Engineer: The target is an RNA-binding S4 domain-containing protein from the Terrabacteria group: MRVDKYLQISQLVRRRVMAQRLCDAGRIQINERRAKPAAPVAVGDVLDVNLGERRLRVRVLHLPASPREAARTAPFEILDQERTGRWP

The starting nanobody, numbered sequentially along its chain, is: QVQLVESGGGLVQAGGSLRLSCAASGFTFSSNSMHWYRQAPGKEREWVAAIIAIGDTPHYADSVKGRFTISRDNAKNTVYLQMNSLKPEDTAVYYCNVLVRISRFKYKEYWGQGTQVTVSA

Backbone model:
Amino acid sequence: MRVDKYLQISQLVRRRVMAQRLCDAGRIQINERRAKPAAPVAVGDVLDVNLGERRLRVRVLHLPASPREAARTAPFEILDQERTGRWP
Amino acid sequence: QVQLVESGGGLVQAGGSLRLSCAASGFTFSSNSMHWYRQAPGKEREWVAAIIAIGDTPHYADSVKGRFTISRDNAKNTVYLQMNSLKPEDTAVYYCNVLVRISRFKYKEYWGQGTQVTVSA
């Protein structure tokens, strides 16, 4: 499964176009390597996801066939997360 | 120092059962998810099962779902894989795996030496 699809179907990123943009911006890594949108994802891979205000590191547990399956299962385990502070 | 030691492999007839153990040390066992992988000759290593630290929730590959059961004993720092209804295609070296947090956004992956499982027709 392509990482851009995985990010969207697992609900880490709302839209696939945004997942592609994050990959192109170097904000998505698979196993500590920058990932192109088409890069394959396997169970056990570690994803680093930089959403700007939020950063996540997850371990892939399942490759869901649909967003409904992703919502019913835990497609990944969160290994680390961080929110970037913002002042008004 | 992190160590993972698998045991319980062997030769078994199709339809038989085996229980694998992975004794873990050198990290906080109860706080870490534990995984089983396997590698058949000439094939890539494949994921088999995981038991997630939160809630001790098990997850399985489709090829073993309903036949294999992963469990853990936090008092013994041991993860288990109960393998029932074994098939020749389950023949592989089975590896225990953990990803241990060393600092914020830094992890180290550890593997055991593996234990051989051979399922004869």

Analyst: All structures and binding effects here are computed, not measured.

Engineer: The first mutant combines N32S, R104K, Y107T and E109D. In the binder, Asn32 has no steady contact, Arg104 grazes target residues Asp80 to Glu82, Tyr107 lies against target Arg57, Leu79 and Asp80, and Glu109 pairs with target Arg59.

Analyst: The set is predicted to be harmless, so the starting design remains the parent. Lys104 forms a salt bridge with target Glu82, Thr107 hydrogen-bonds to target Arg57, and Asp109 keeps the Arg59 pairing. Binder His35 and His59 each lose an interaction, so gains and losses may cancel.

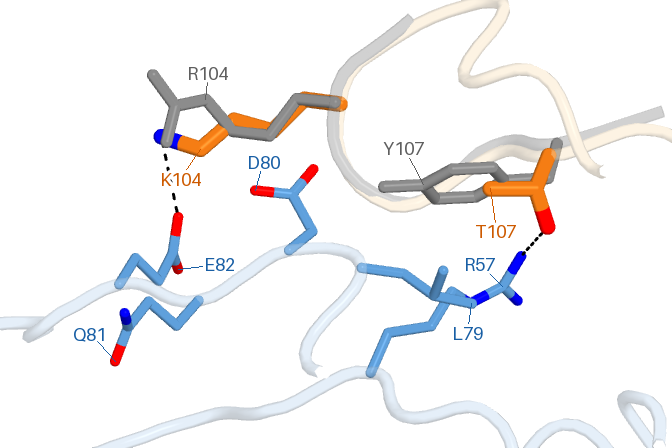
Y107T and R104K near target Arg57 and Leu79 to Glu82, with old side chains gray, new ones orange and target residues blue. These views use one predicted model apiece and draw its polar contacts as dashes; the text counts only contacts that most of the models share.

Engineer: What about R101W with R104S? Arg101, in CDR3, makes a salt bridge with target Asp80.

Analyst: Predicted binding is far weaker, with no reliable pose. Removing two positive charges beside an acidic stretch of the target is a plausible cause, though their shares can't be separated.

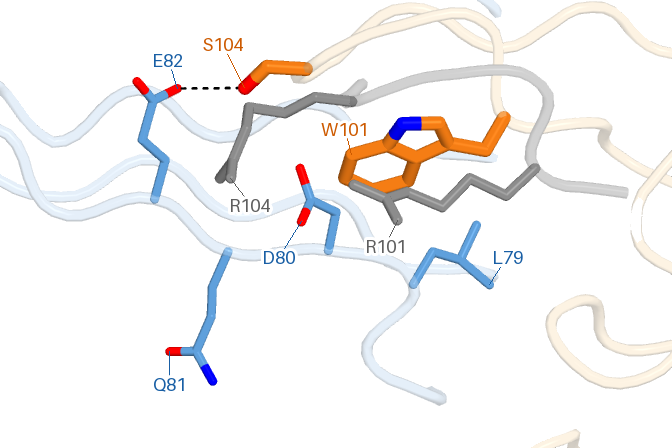
R101W and R104S beside target Leu79, Asp80, Gln81 and Glu82.

Engineer: Next come I52F, H59Y, F105H and Y107S. In CDR2, Ile52 touches target Leu61 and Glu77, and His59 touches target Leu61 and His62. Phe105 rests on target Arg55 to Arg57 and Asp80 to Glu82, near Tyr107.

Analyst: This is predicted to be very harmful, and the complex becomes uncertain. A smaller, polar histidine may fill Phe105's place between the two strands poorly, but any of the replacements could contribute.

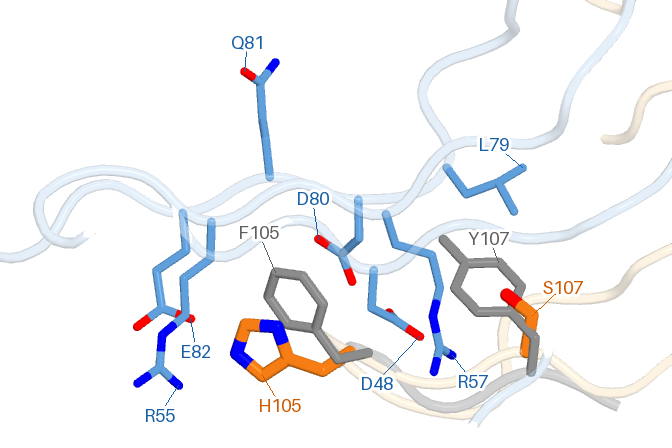
F105H and Y107S laid onto the parent's pose, near target Arg55, Arg57 and Leu79 to Glu82.

Engineer: And Y107S alone? Besides its packing, the tyrosine hydrogen-bonds to the backbone of target Leu79.

Analyst: Predicted affinity is higher, and this becomes the parent. Ser107 trades those contacts for a hydrogen bond to target Arg57. A small polar side chain may fit beside that arginine more easily than a bulky ring.

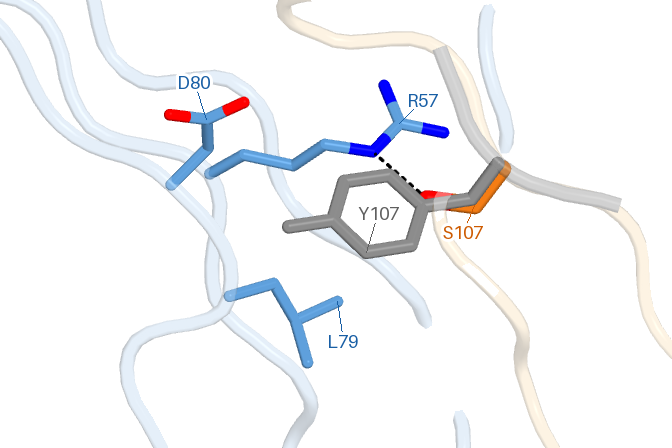
Y107S with target Arg57, Leu79 and Asp80.

Engineer: Take I52V, H59I, F105V and E109D, changing the residues on target Leu61, the ring across the strands, and target Arg59's partner.

Analyst: Predicted binding is much weaker, and no dependable arrangement emerges. Asp109 was tolerated in an earlier combination, so suspicion falls more on the others, including a valine that would cover far less surface than Phe105.

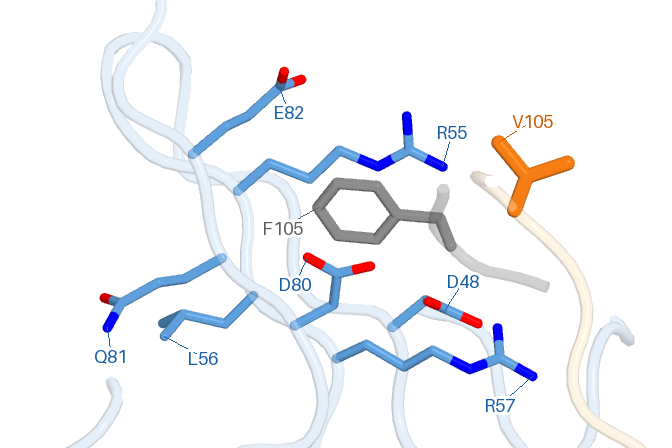
F105V laid onto the parent's pose, near target Asp48, Arg55 to Arg57 and Asp80 to Glu82.

Engineer: How about S33H, F105M, S107D and E109D? Ser33, in CDR1, hydrogen-bonds to target Glu77, while the rest contact the target's strands, including Arg57 and Arg59.

Analyst: Predicted affinity is far lower, without a trustworthy pose. Histidine may crowd the Glu77 site, and flexible methionine may not substitute for a flat ring, but neither is isolated.

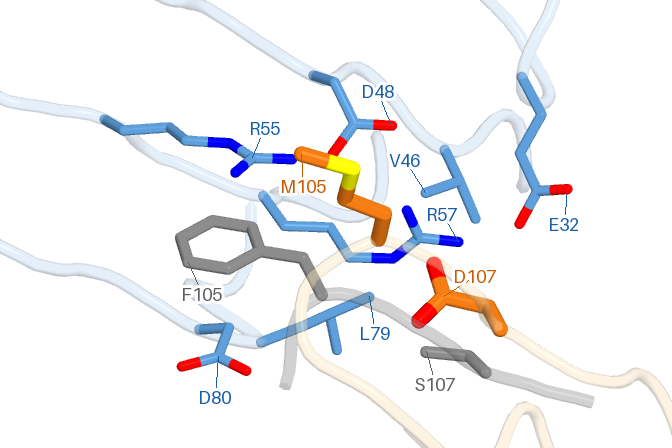
F105M and S107D laid onto the parent's pose, near target Glu32, Arg55, Arg57, Leu79 and Asp80.

Engineer: Now I52T, H59Y, L99A and S107I. These alter the pair on target Leu61, the serine bonded to target Arg57, and Leu99, which nestles against target Val46, Arg59 and Leu79.

Analyst: Together they are predicted to be very harmful, leaving the binder's placement unclear. Thr52 and Ala99 offer less hydrophobic surface and Ile107 lacks a hydroxyl, so several losses may add up.

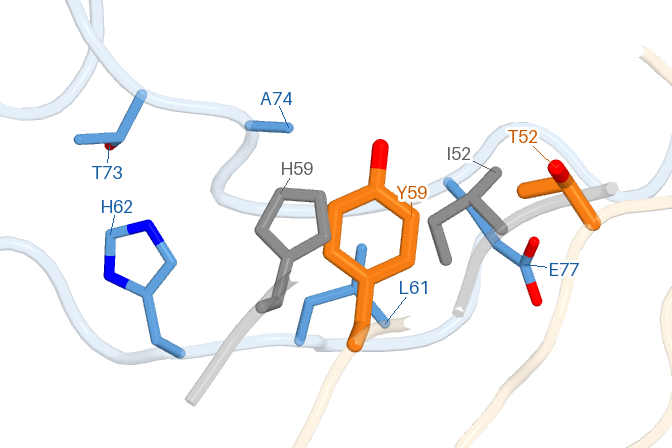
H59Y and I52T near target Leu61, His62, Thr73, Ala74 and Glu77.

Engineer: What do I52L and T57E do? Ile52 sits against target Leu61 and Glu77, while Thr57, also in CDR2, has no lasting contact.

Analyst: Predicted binding is stronger, and both replacements carry forward. Leu52 touches the same residues and Glu57 makes no steady contact, so the contacts don't explain the gain.

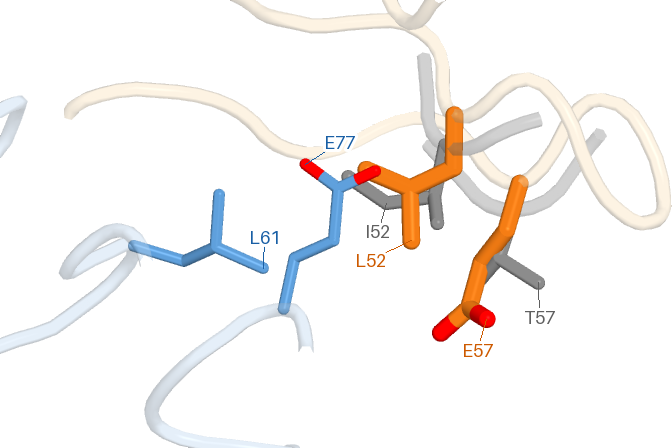
I52L and T57E with target Leu61 and Glu77.

Engineer: Then S103R, at a CDR3 serine that only brushes target Asp80?

Analyst: Predicted affinity is about the same, and the parent stays. Arg103 also just brushes Asp80. Binder Lys106 gains a salt bridge with target Glu32, without an evident net benefit.

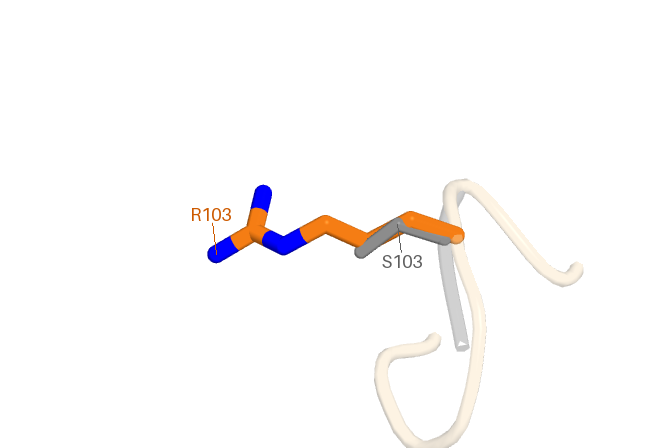
A close-up of S103R, with no target residue near enough to draw.

Engineer: And A53Y with D56N, at CDR2 positions lacking steady contacts?

Analyst: The pair is predicted to be harmless but brings no gain, so it isn't kept. Tyr53 skims target Glu77 and Asn56 stays free, suggesting both are peripheral.

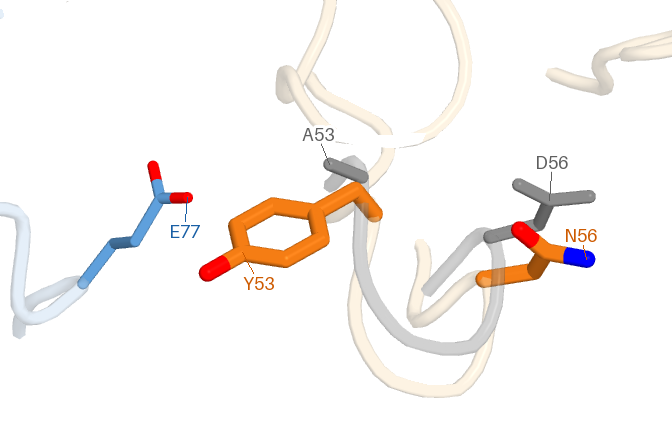
A53Y and D56N near target Glu77.

Engineer: What about R104L? In this parent, Arg104 pairs with target Glu82 but also lies near the like-charged target Arg55.

Analyst: Predicted binding is far weaker, and the pose is no longer reliable. Leucine would remove any repulsion from Arg55, but it also puts a nonpolar group beside acidic residues. The salt bridge appears to matter more.

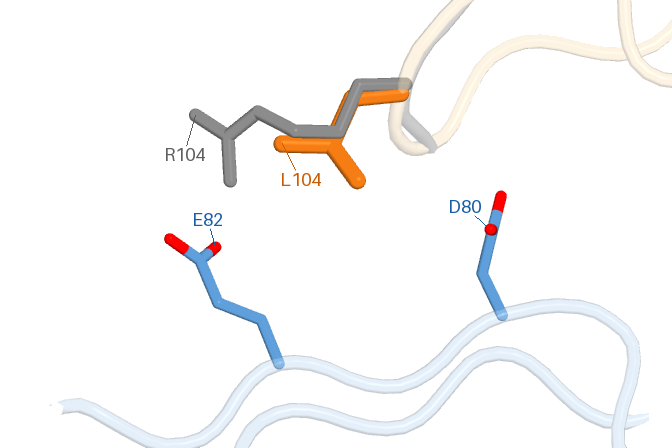
R104L beside target Asp80 and Glu82.

Engineer: Consider S31K, N32S, A53Y and S103R. The first three positions have no steady contact, and Ser103 grazes target Asp80.

Analyst: This combination is predicted to be helpful and becomes the parent. Lys31 and Ser32 stay free, Tyr53 skims target Glu77, Arg103 skims Asp80, and binder Lys106 pairs with target Glu32. That bridge also appeared with S103R alone, without a gain, so the cause is unclear.

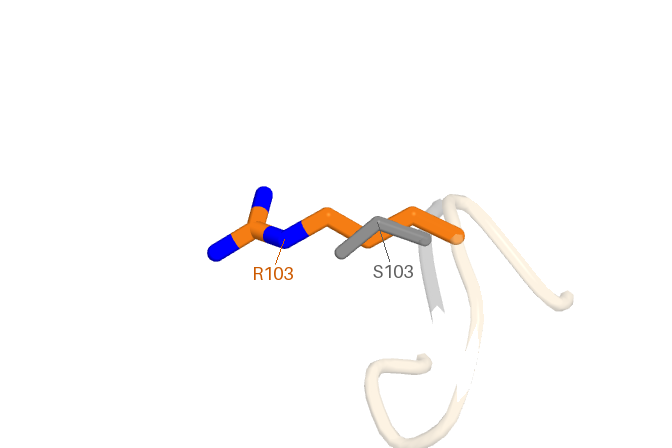
A close-up of S103R, with no target residue within drawing range.

Engineer: Next, L52I and S107G. Leu52 meets target Leu61 and Glu77, and Ser107 bonds to target Arg57.

Analyst: Predicted binding is essentially unchanged, so the parent stands. Ile52 keeps the packing, Gly107 only grazes target Glu32 and Arg57, and binder Leu99 loses touch with target Val46. Smallness at 107 may matter more than the hydrogen bond.

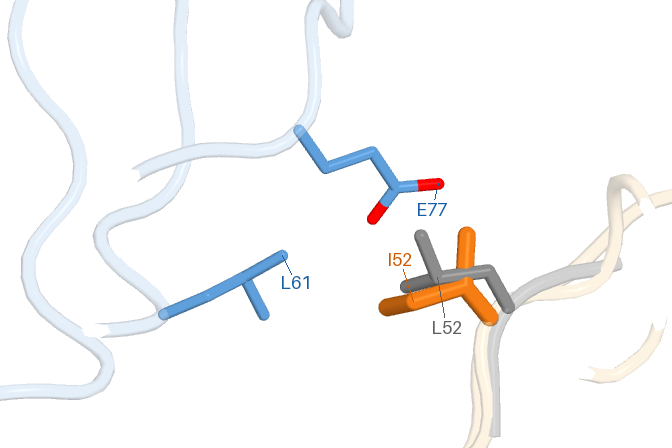
L52I with target Leu61 and Glu77.

Engineer: How do Y53V and R104S fare? Tyr53 lightly touches target Glu77, and Arg104 pairs with target Glu82.

Analyst: Predicted affinity is lower. Val53 still skims Glu77, while Ser104 loses the salt bridge and merely brushes target Asp80. That loss is the likelier cause, consistent with R104L.

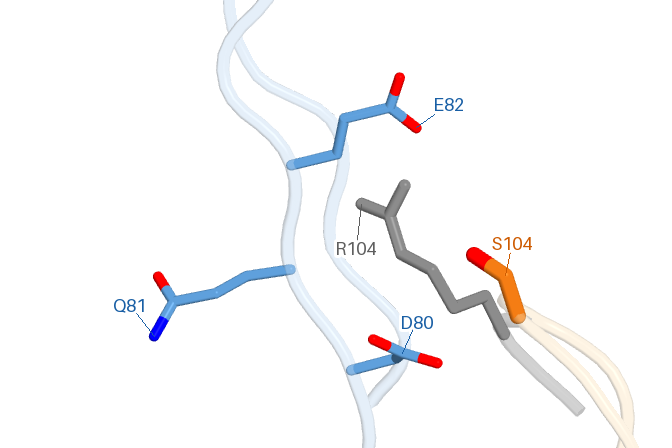
R104S near target Asp80, Gln81 and Glu82.

Engineer: And L52N with E109I, replacing the leucine on target Leu61 and Glu77 and the glutamate paired with target Arg59?

Analyst: They are predicted to be very harmful. Asn52 hardly reaches Leu61, Ile109 hardly reaches Arg59, and binder His59 loses its hydrogen bond to target His62. New contacts from binder Ser33 to target Glu77 and binder Glu57 to target Thr73 apparently can't offset the lost packing and charge pairing.

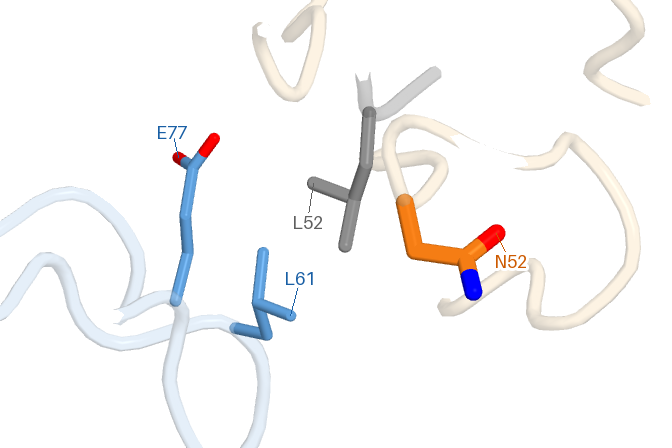
L52N with target Leu61 and Glu77.

Engineer: What of L52I alone, at that same contact with target Leu61 and Glu77?

Analyst: It is predicted to be harmless, and the parent is retained. Isoleucine touches the same residues, so either isomer seems to serve. This hints that T57E contributed to the earlier gain, though the background has since changed.

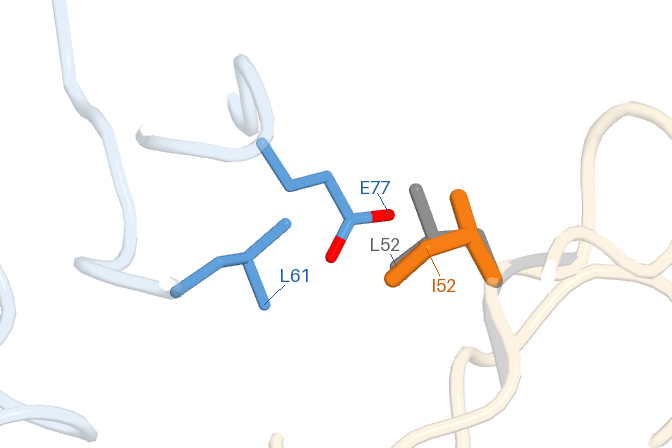
L52I beside target Leu61 and Glu77.

Engineer: Which design comes out best overall?

Analyst: The one carrying S31K, N32S, I52L, A53Y, T57E, S103R and Y107S, whose predicted binding is far stronger than the start's: QVQLVESGGGLVQAGGSLRLSCAASGFTFSKSSMHWYRQAPGKEREWVAAILYIGDEPHYADSVKGRFTISRDNAKNTVYLQMNSLKPEDTAVYYCNVLVRIRRFKSKEYWGQGTQVTVSA

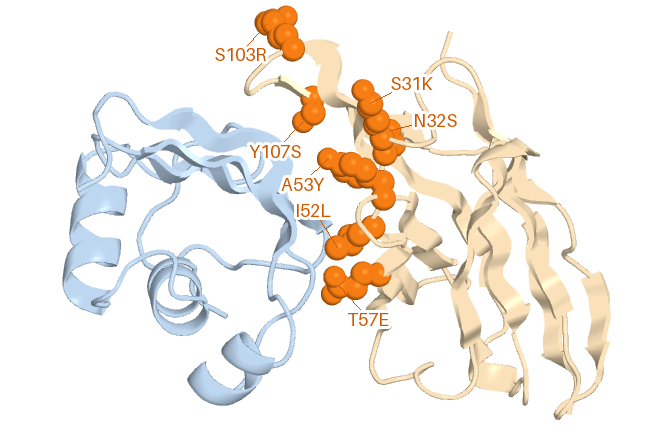
The final complex, with the target pale blue, the binder pale orange and side chains differing from the start as orange spheres.

Engineer: So what does this target want from a binder?

Analyst: The predictions favor a CDR3 lying along the target's strands. Binder Phe105 spans them, with backbone hydrogen bonds to target Arg57 and Asp80. Every mutant replacing it lost its pose, though always with other replacements present. Around it, charges are complementary: binder Arg101, Arg104 and Lys106 meet target Asp80, Glu82 and Glu32, respectively, while an acid at 109 joins binder His35 and Asn97 at target Arg59.

They also favor a small residue at binder position 107, leucine or isoleucine at 52, and keeping Leu99's hydrophobic packing. Binder Ser33, Trp47 and His59 complete the interface at target Glu77, Val43 and His62, respectively. The models argue against tyrosine at 107 and an uncharged residue at 104 and, less certainly, against polar residues at 52 or losing the charges at 101 and 109.